Student: The target is a transfer agent protein from Hyphomicrobiales. What is its binding site like?

Tutor: Mostly helical, with adjoining loops, and a mix of nonpolar and charged side chains.

Student: The target sequence is: MANKYRGEIDAKFDGRTYTLCLTLGALAELESAFEVDNLLDLTERFRQGSFRADDMIRILGAGLRGGGHCLSNDDVAEIRADGGITGIATCVSELLNATFASDEVIIPPQNAPESAPINQ

The starting design, a helical minibinder of 63 residues, is: SKIRELMNKVLEFLKSDDPTKEEAIEILEELTEAAKKARSRRDKLMILLNIYIIVVVLQDMEN

Backbone model:
Amino acid sequence: MANKYRGEIDAKFDGRTYTLCLTLGALAELESAFEVDNLLDLTERFRQGSFRADDMIRILGAGLRGGGHCLSNDDVAEIRADGGITGIATCVSELLNATFASDEVIIPPQNAPESAPINQ
Amino acid sequence: SKIRELMNKVLEFLKSDDPTKEEAIEILEELTEAAKKARSRRDKLMILLNIYIIVVVLQDMEN
Repeated sequence: MANKYRGEIDAKFDGRTYTLCLTLGALAELESAFEVDNLLDLTERFRQGSFRADDMIRILGAGLRGGGHCLSNDDVAEIRADGGITGIATCVSELLNATFASDEVIIPPQNAPESAPINQ
Repeated sequence: SKIRELMNKVLEFLKSDDPTKEEAIEILEELTEAAKKARSRRDKLMILLNIYIIVVVLQDMEN
């Protein structure tokens, strides 16, 4: 069962439910694989459609392994989602949002304490 | 943060019943501007991956 406060999501592929999580190790792996120090160059290449299909596999695989699944990238390449490529893209977007939100959970607004909201 | 706001925009676009190419291009331009201002490796990664997501969907909409 996914815990969104740990940056986990559930996703359904091929009729099965998987837990995905971008652990610190998975994030470091992706930061290296995508060469984020060249962000602007990579952004321009992506805008021109110069990307690789295995980039999606790389992201999804990192999330699946972080969620505790022993899947190789060859296994991940065979995964099918309802909605095809847009379904997979939505899953990745949900994973990224959950990951980014978990990094911010310890920096609440002054009026939103961690444990429980109060009326004042 | 602006990055959190843009990431939410991407997700909402992906879940839209009637997404348009114009909407996707607008989000892509905002992500590109955020890329120029990103400082941390984590922020750069998030922006890049969201740009990737939008571009992949745009290409799918053209086919």

Tutor: All structures and outcomes here are model predictions, untested by experiment. Each mutant is made from the best design so far and compared with it, and only improvements are kept.

Student: What about I51M? In the binder's third helix, I51 touches target T43 and F46.

Tutor: Predicted binding is unchanged. Methionine keeps F46 but loses T43, and the binder's second helix lets go of target R47.

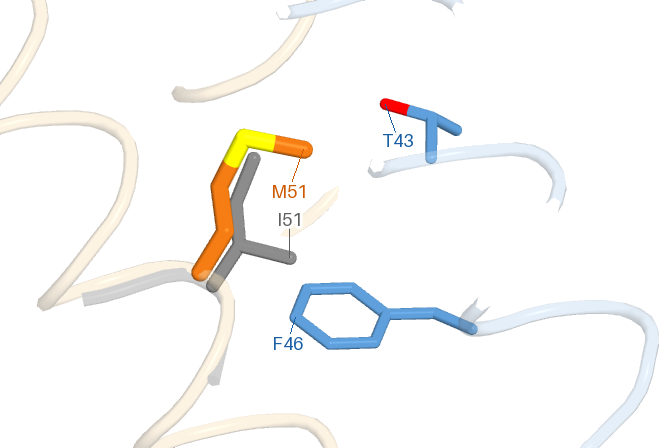
I51M near target T43 and F46, with the old side chain gray, the new one orange and target residues blue. Here and below, any dashes link polar atoms that lie close in one sampled model; a bond that most other predictions lack is treated as absent in the text.

Student: And M7E+R42N? First-helix M7 rests against target L96, N97 and F100; third-helix R42 forms salt bridges with target E31 and D103.

Tutor: This is expected to be a much weaker binder. E7 contacts only N97, and N42 loses the salt bridges. Both lost nonpolar contact and lost charge pairing may contribute.

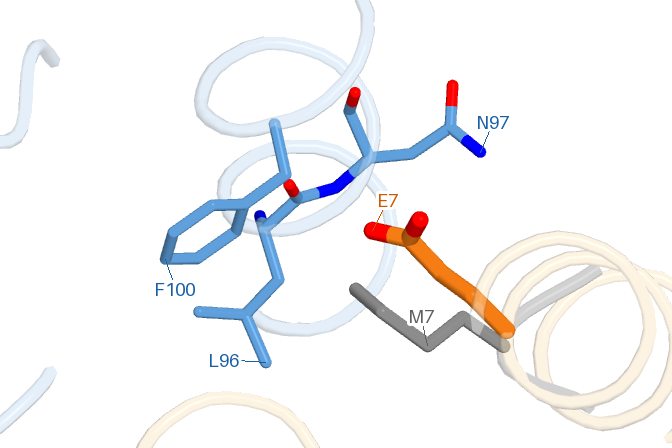
M7E beside target L96, N97 and F100.

Student: Q59R? Near the binder's C-terminus, Q59 touches target F51.

Tutor: It is predicted to improve binding and is carried forward. Arginine touches the same residue, so the contacts don't explain the gain.

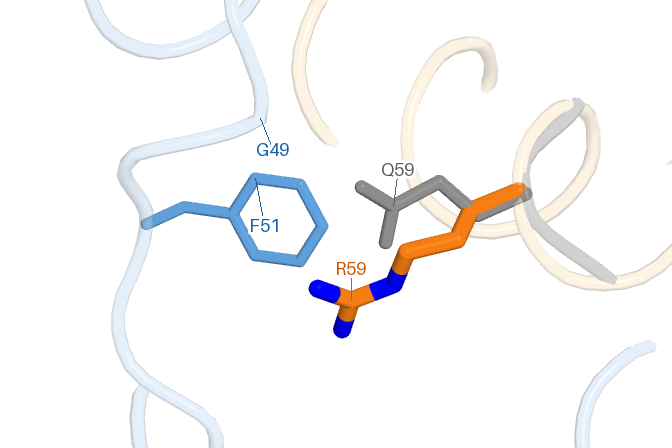
Q59R with target G49 and F51.

Student: L11P+L48Q+D60N? L11 meets target S93 and E94, L48 lies against target F34, L39, L42 and F46, and D60 touches target I85.

Tutor: Predicted binding is greatly reduced. Q48 loses the aromatic contacts, while P11 and N60 keep their partners. A polar amide probably suits that greasy patch poorly, and proline may distort the first helix.

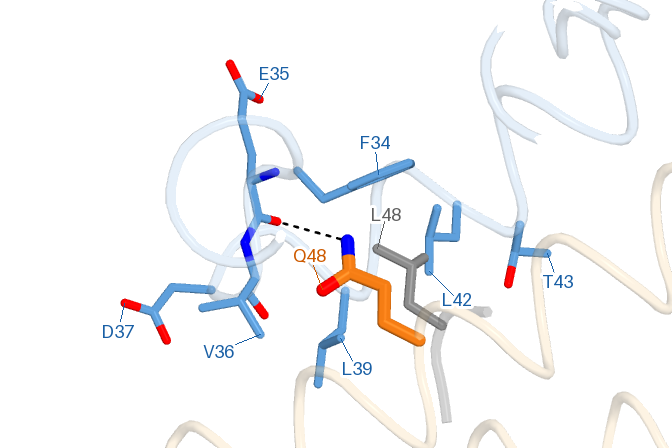
L48Q among target F34, V36, L39, L42 and their neighbors.

Student: I3L+K15D+I53V? I3 touches target F100, K15 pairs with target E94, and I53 contacts target V92 and S93.

Tutor: The combination is predicted to impair binding. L3 keeps F100, V53 trades S93 for A89, and D15 loses the salt bridge. Repulsion from E94 is a plausible but unisolated cause.

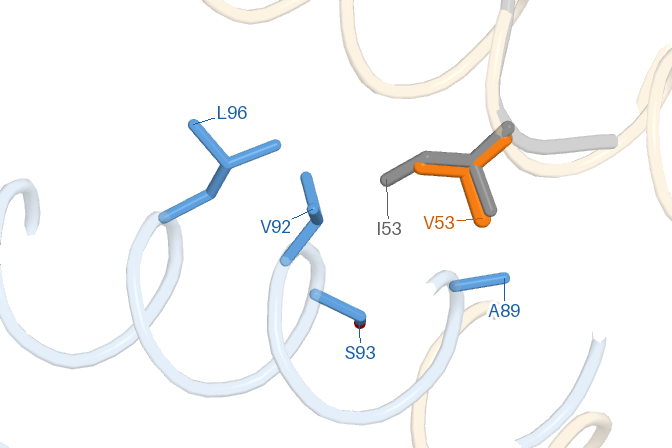
I53V near target A89, V92, S93 and L96.

Student: M46F? Third-helix M46 sits against target L96 and F100.

Tutor: Predicted binding is about the same. The ring keeps both and adds target T99, suggesting spare room with little reward for filling it.

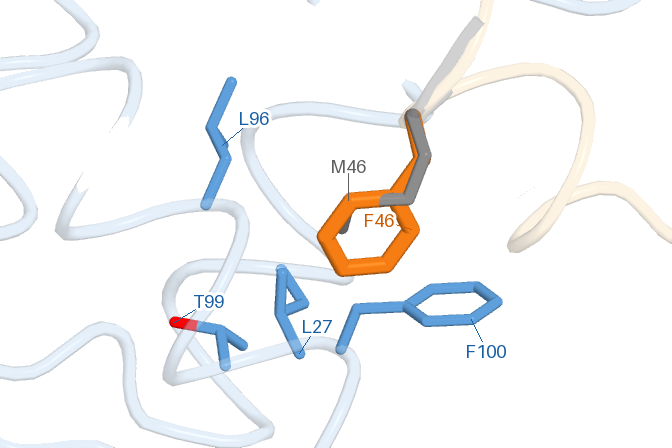
M46F with target L27, L96, T99 and F100.

Student: A38V? This binder loop residue only grazes target L39.

Tutor: The mutant is level by the score. Valine also just brushes L39, probably too peripheral to matter.

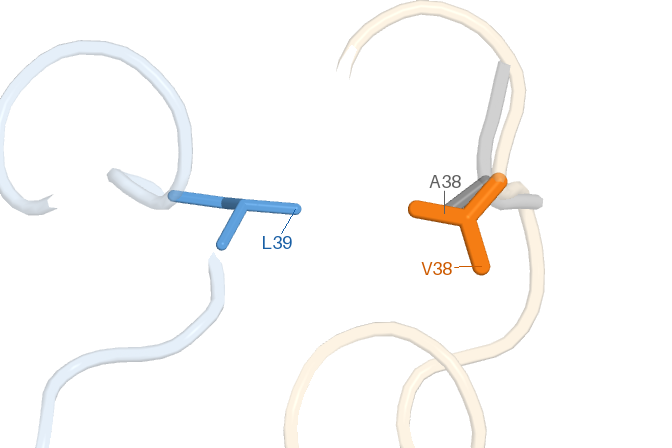
A38V beside target L39.

Student: L11P+Y52Q? L11 contacts target S93 and E94. Third-helix Y52 touches target F46, F51, D55, M56 and I59, hydrogen bonding to the M56 backbone.

Tutor: Predicted binding is reduced. P11 keeps only S93; Q52 meets target F34, F51 and D55, without the hydrogen bond. Either helix strain or a polar group among aromatics could be responsible.

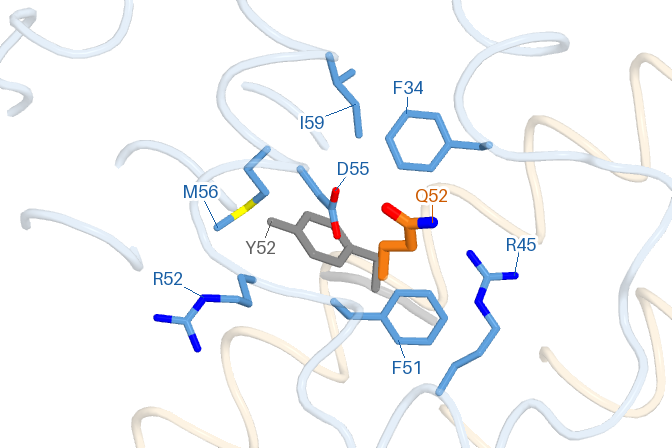
Y52Q among target F34, F51, D55, M56 and I59.

Student: I53L+D60V? I53 lies against target V92 and S93, and D60 against target I85.

Tutor: No change in binding is predicted. L53 adds target M56 and A89, while V60 nearly leaves I85. The effects may be small or may cancel.

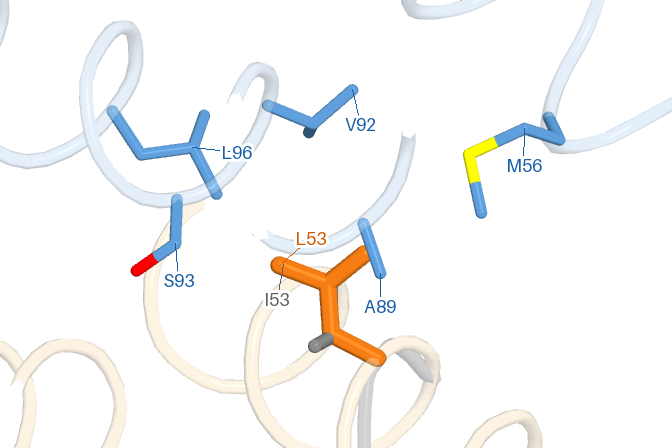
I53L with target M56, A89, V92, S93 and L96.

Student: A38W+R41E+R42A? A38 skims target L39. R41 forms salt bridges with target E31 and D37, and R42 with E31 and D103.

Tutor: This mutant is far inferior by the score. W38 still hardly reaches L39, the arginines' salt bridges vanish, and the third helix loses target F46. Putting negative charge in place of positive beside an acidic patch is the likely problem.

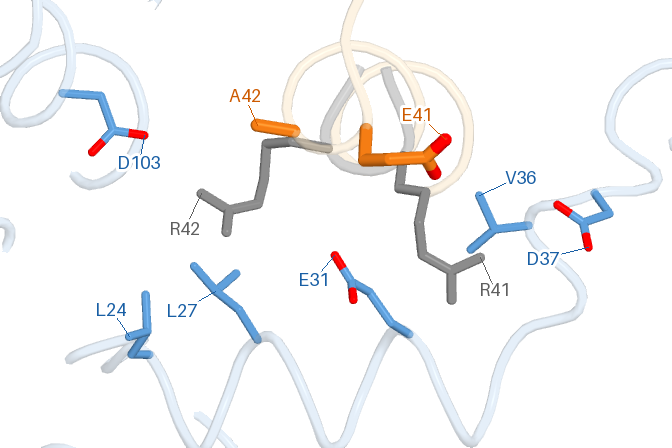
R41E and R42A near target E31, V36, D37 and D103.

Student: I51Y, again replacing the isoleucine beside target T43 and F46?

Tutor: Predicted binding holds steady. Tyrosine touches target L42 and F46, while binder L48 loses both. As with methionine, the position seems tolerant of other large side chains.

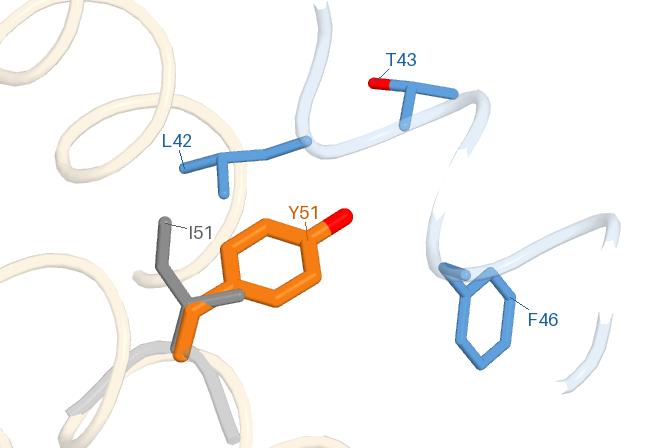
I51Y with target L42, T43 and F46.

Student: N8R? First-helix N8 has only marginal contact with target N97.

Tutor: Predicted binding is unchanged. Arginine likewise finds no firm partner.

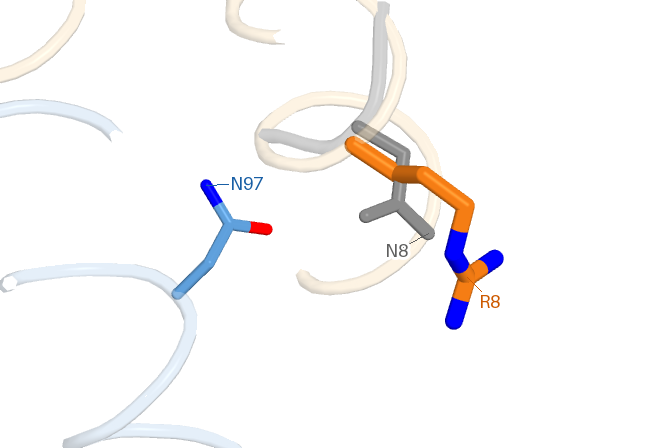
N8R near target N97.

Student: T32L+Y52I? Second-helix T32 hydrogen bonds to target R47, and Y52 spans target F46, F51, D55, M56 and I59.

Tutor: This is expected to be a stronger binder, and both mutations are kept. L32 meets target L42, and I52 meets target F34, F51 and D55. Binder L48 and I51 now reach F51 too, so better nonpolar packing may outweigh the lost hydrogen bonds. Glutamine at 52 had the same partners but different chemistry; neither was tried alone.

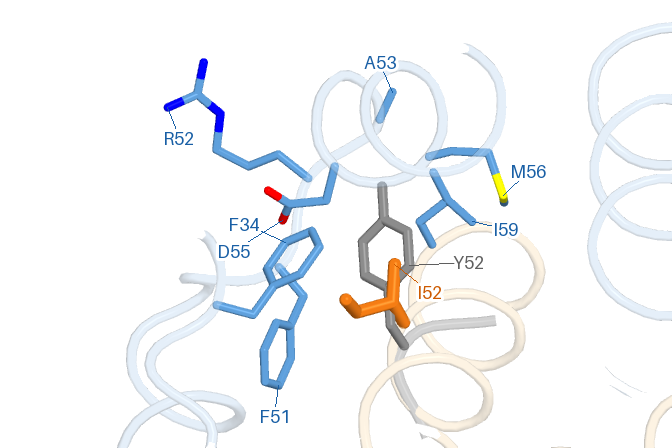
Y52I among target F34, F51, D55, M56 and I59.

Student: R4M+K44R+L49M? R4 touches target F100 and pairs with target E104. K44 touches target L39, and L49 sits against target F34, I59 and L96.

Tutor: Predicted binding is improved, and all three carry forward. M4 lies along target F100, A101 and E104, R44 hydrogen bonds to the target's V36 backbone, and M49 adds F100. Fuller coverage of F100 may offset the salt bridges lost at E104 and target E31, though no mutation can be singled out.

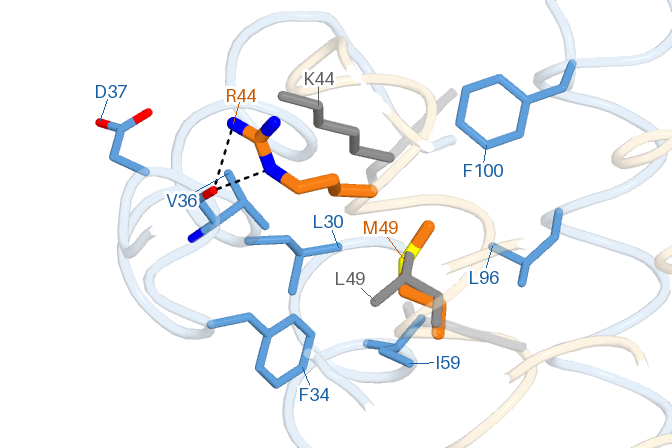
L49M and K44R near target F34, V36, I59, L96 and F100.

Student: S1F+K15L+V56L? Terminal S1 scarcely reaches target E104, K15 pairs with target E94, and V56 touches target M56.

Tutor: These are predicted to impair binding greatly. F1 has no lasting contact, L15 loses E94, and L56 spreads to target R52 and A53 as binder I52 loses M56. The missing salt bridge or crowding at 56 could explain it.

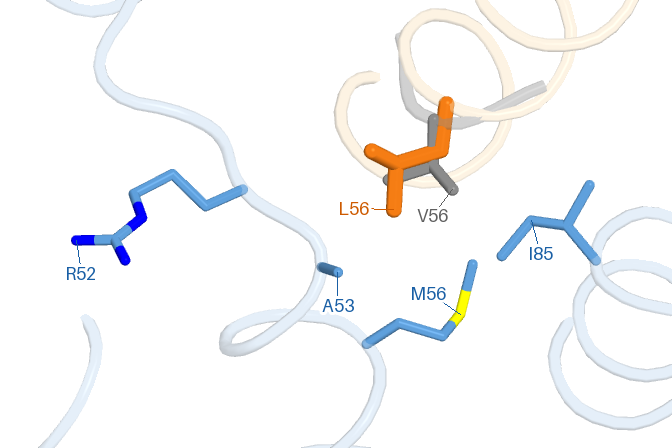
V56L with target R52, A53, M56 and I85.

Student: And N8R on this newer background, where N8 still just grazes target N97?

Tutor: Predicted binding stays about the same. R8 now forms a salt bridge with target E104, perhaps too exposed to add much.

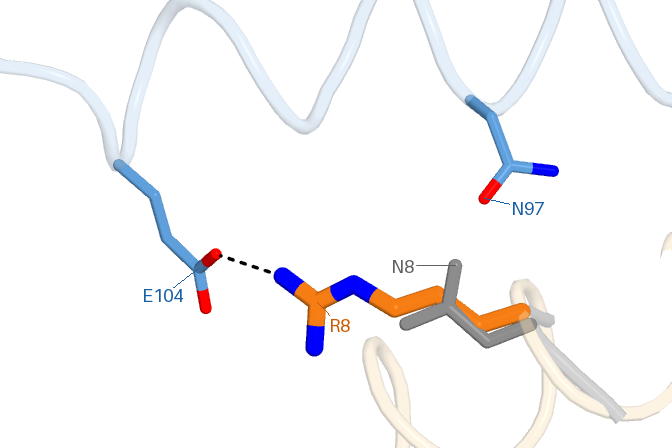
N8R with target N97 and E104.

Student: Which design is best overall?

Tutor: It carries R4M+T32L+K44R+L49M+Y52I+Q59R and is expected to be a much stronger binder than the start, with a confidently modelled interface.

Its sequence is: SKIMELMNKVLEFLKSDDPTKEEAIEILEELLEAAKKARSRRDRLMILMNIIIIVVVLRDMEN

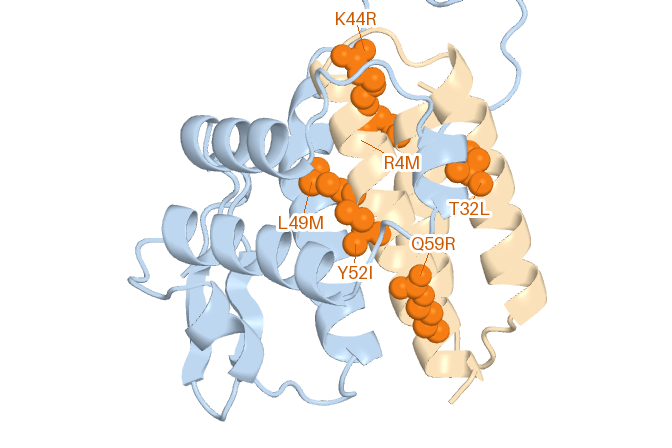
The final complex, with the target pale blue, the binder pale orange and side chains that differ from the start as orange spheres.

Student: What does this target want from a binder?

Tutor: The predictions favor a nonpolar center: binder L45, L48, M49 and I52 around target F34, V36 and F51, with L28 and L32 against target F46, and M4 and M7 against target F100. Around it, they favor positive charge at binder 41, 42 and 15, facing target D37, D103 and E94, and arginines at 44 and 59 that reach the target backbone.

Binder positions 46 and 51 accept other large side chains, while 8 and 38 offer little. Evidence from combined mutations suggests avoiding polar replacements at 7, 48 and 52, proline at 11, and loss or reversal of positive charge at 15, 41 and 42.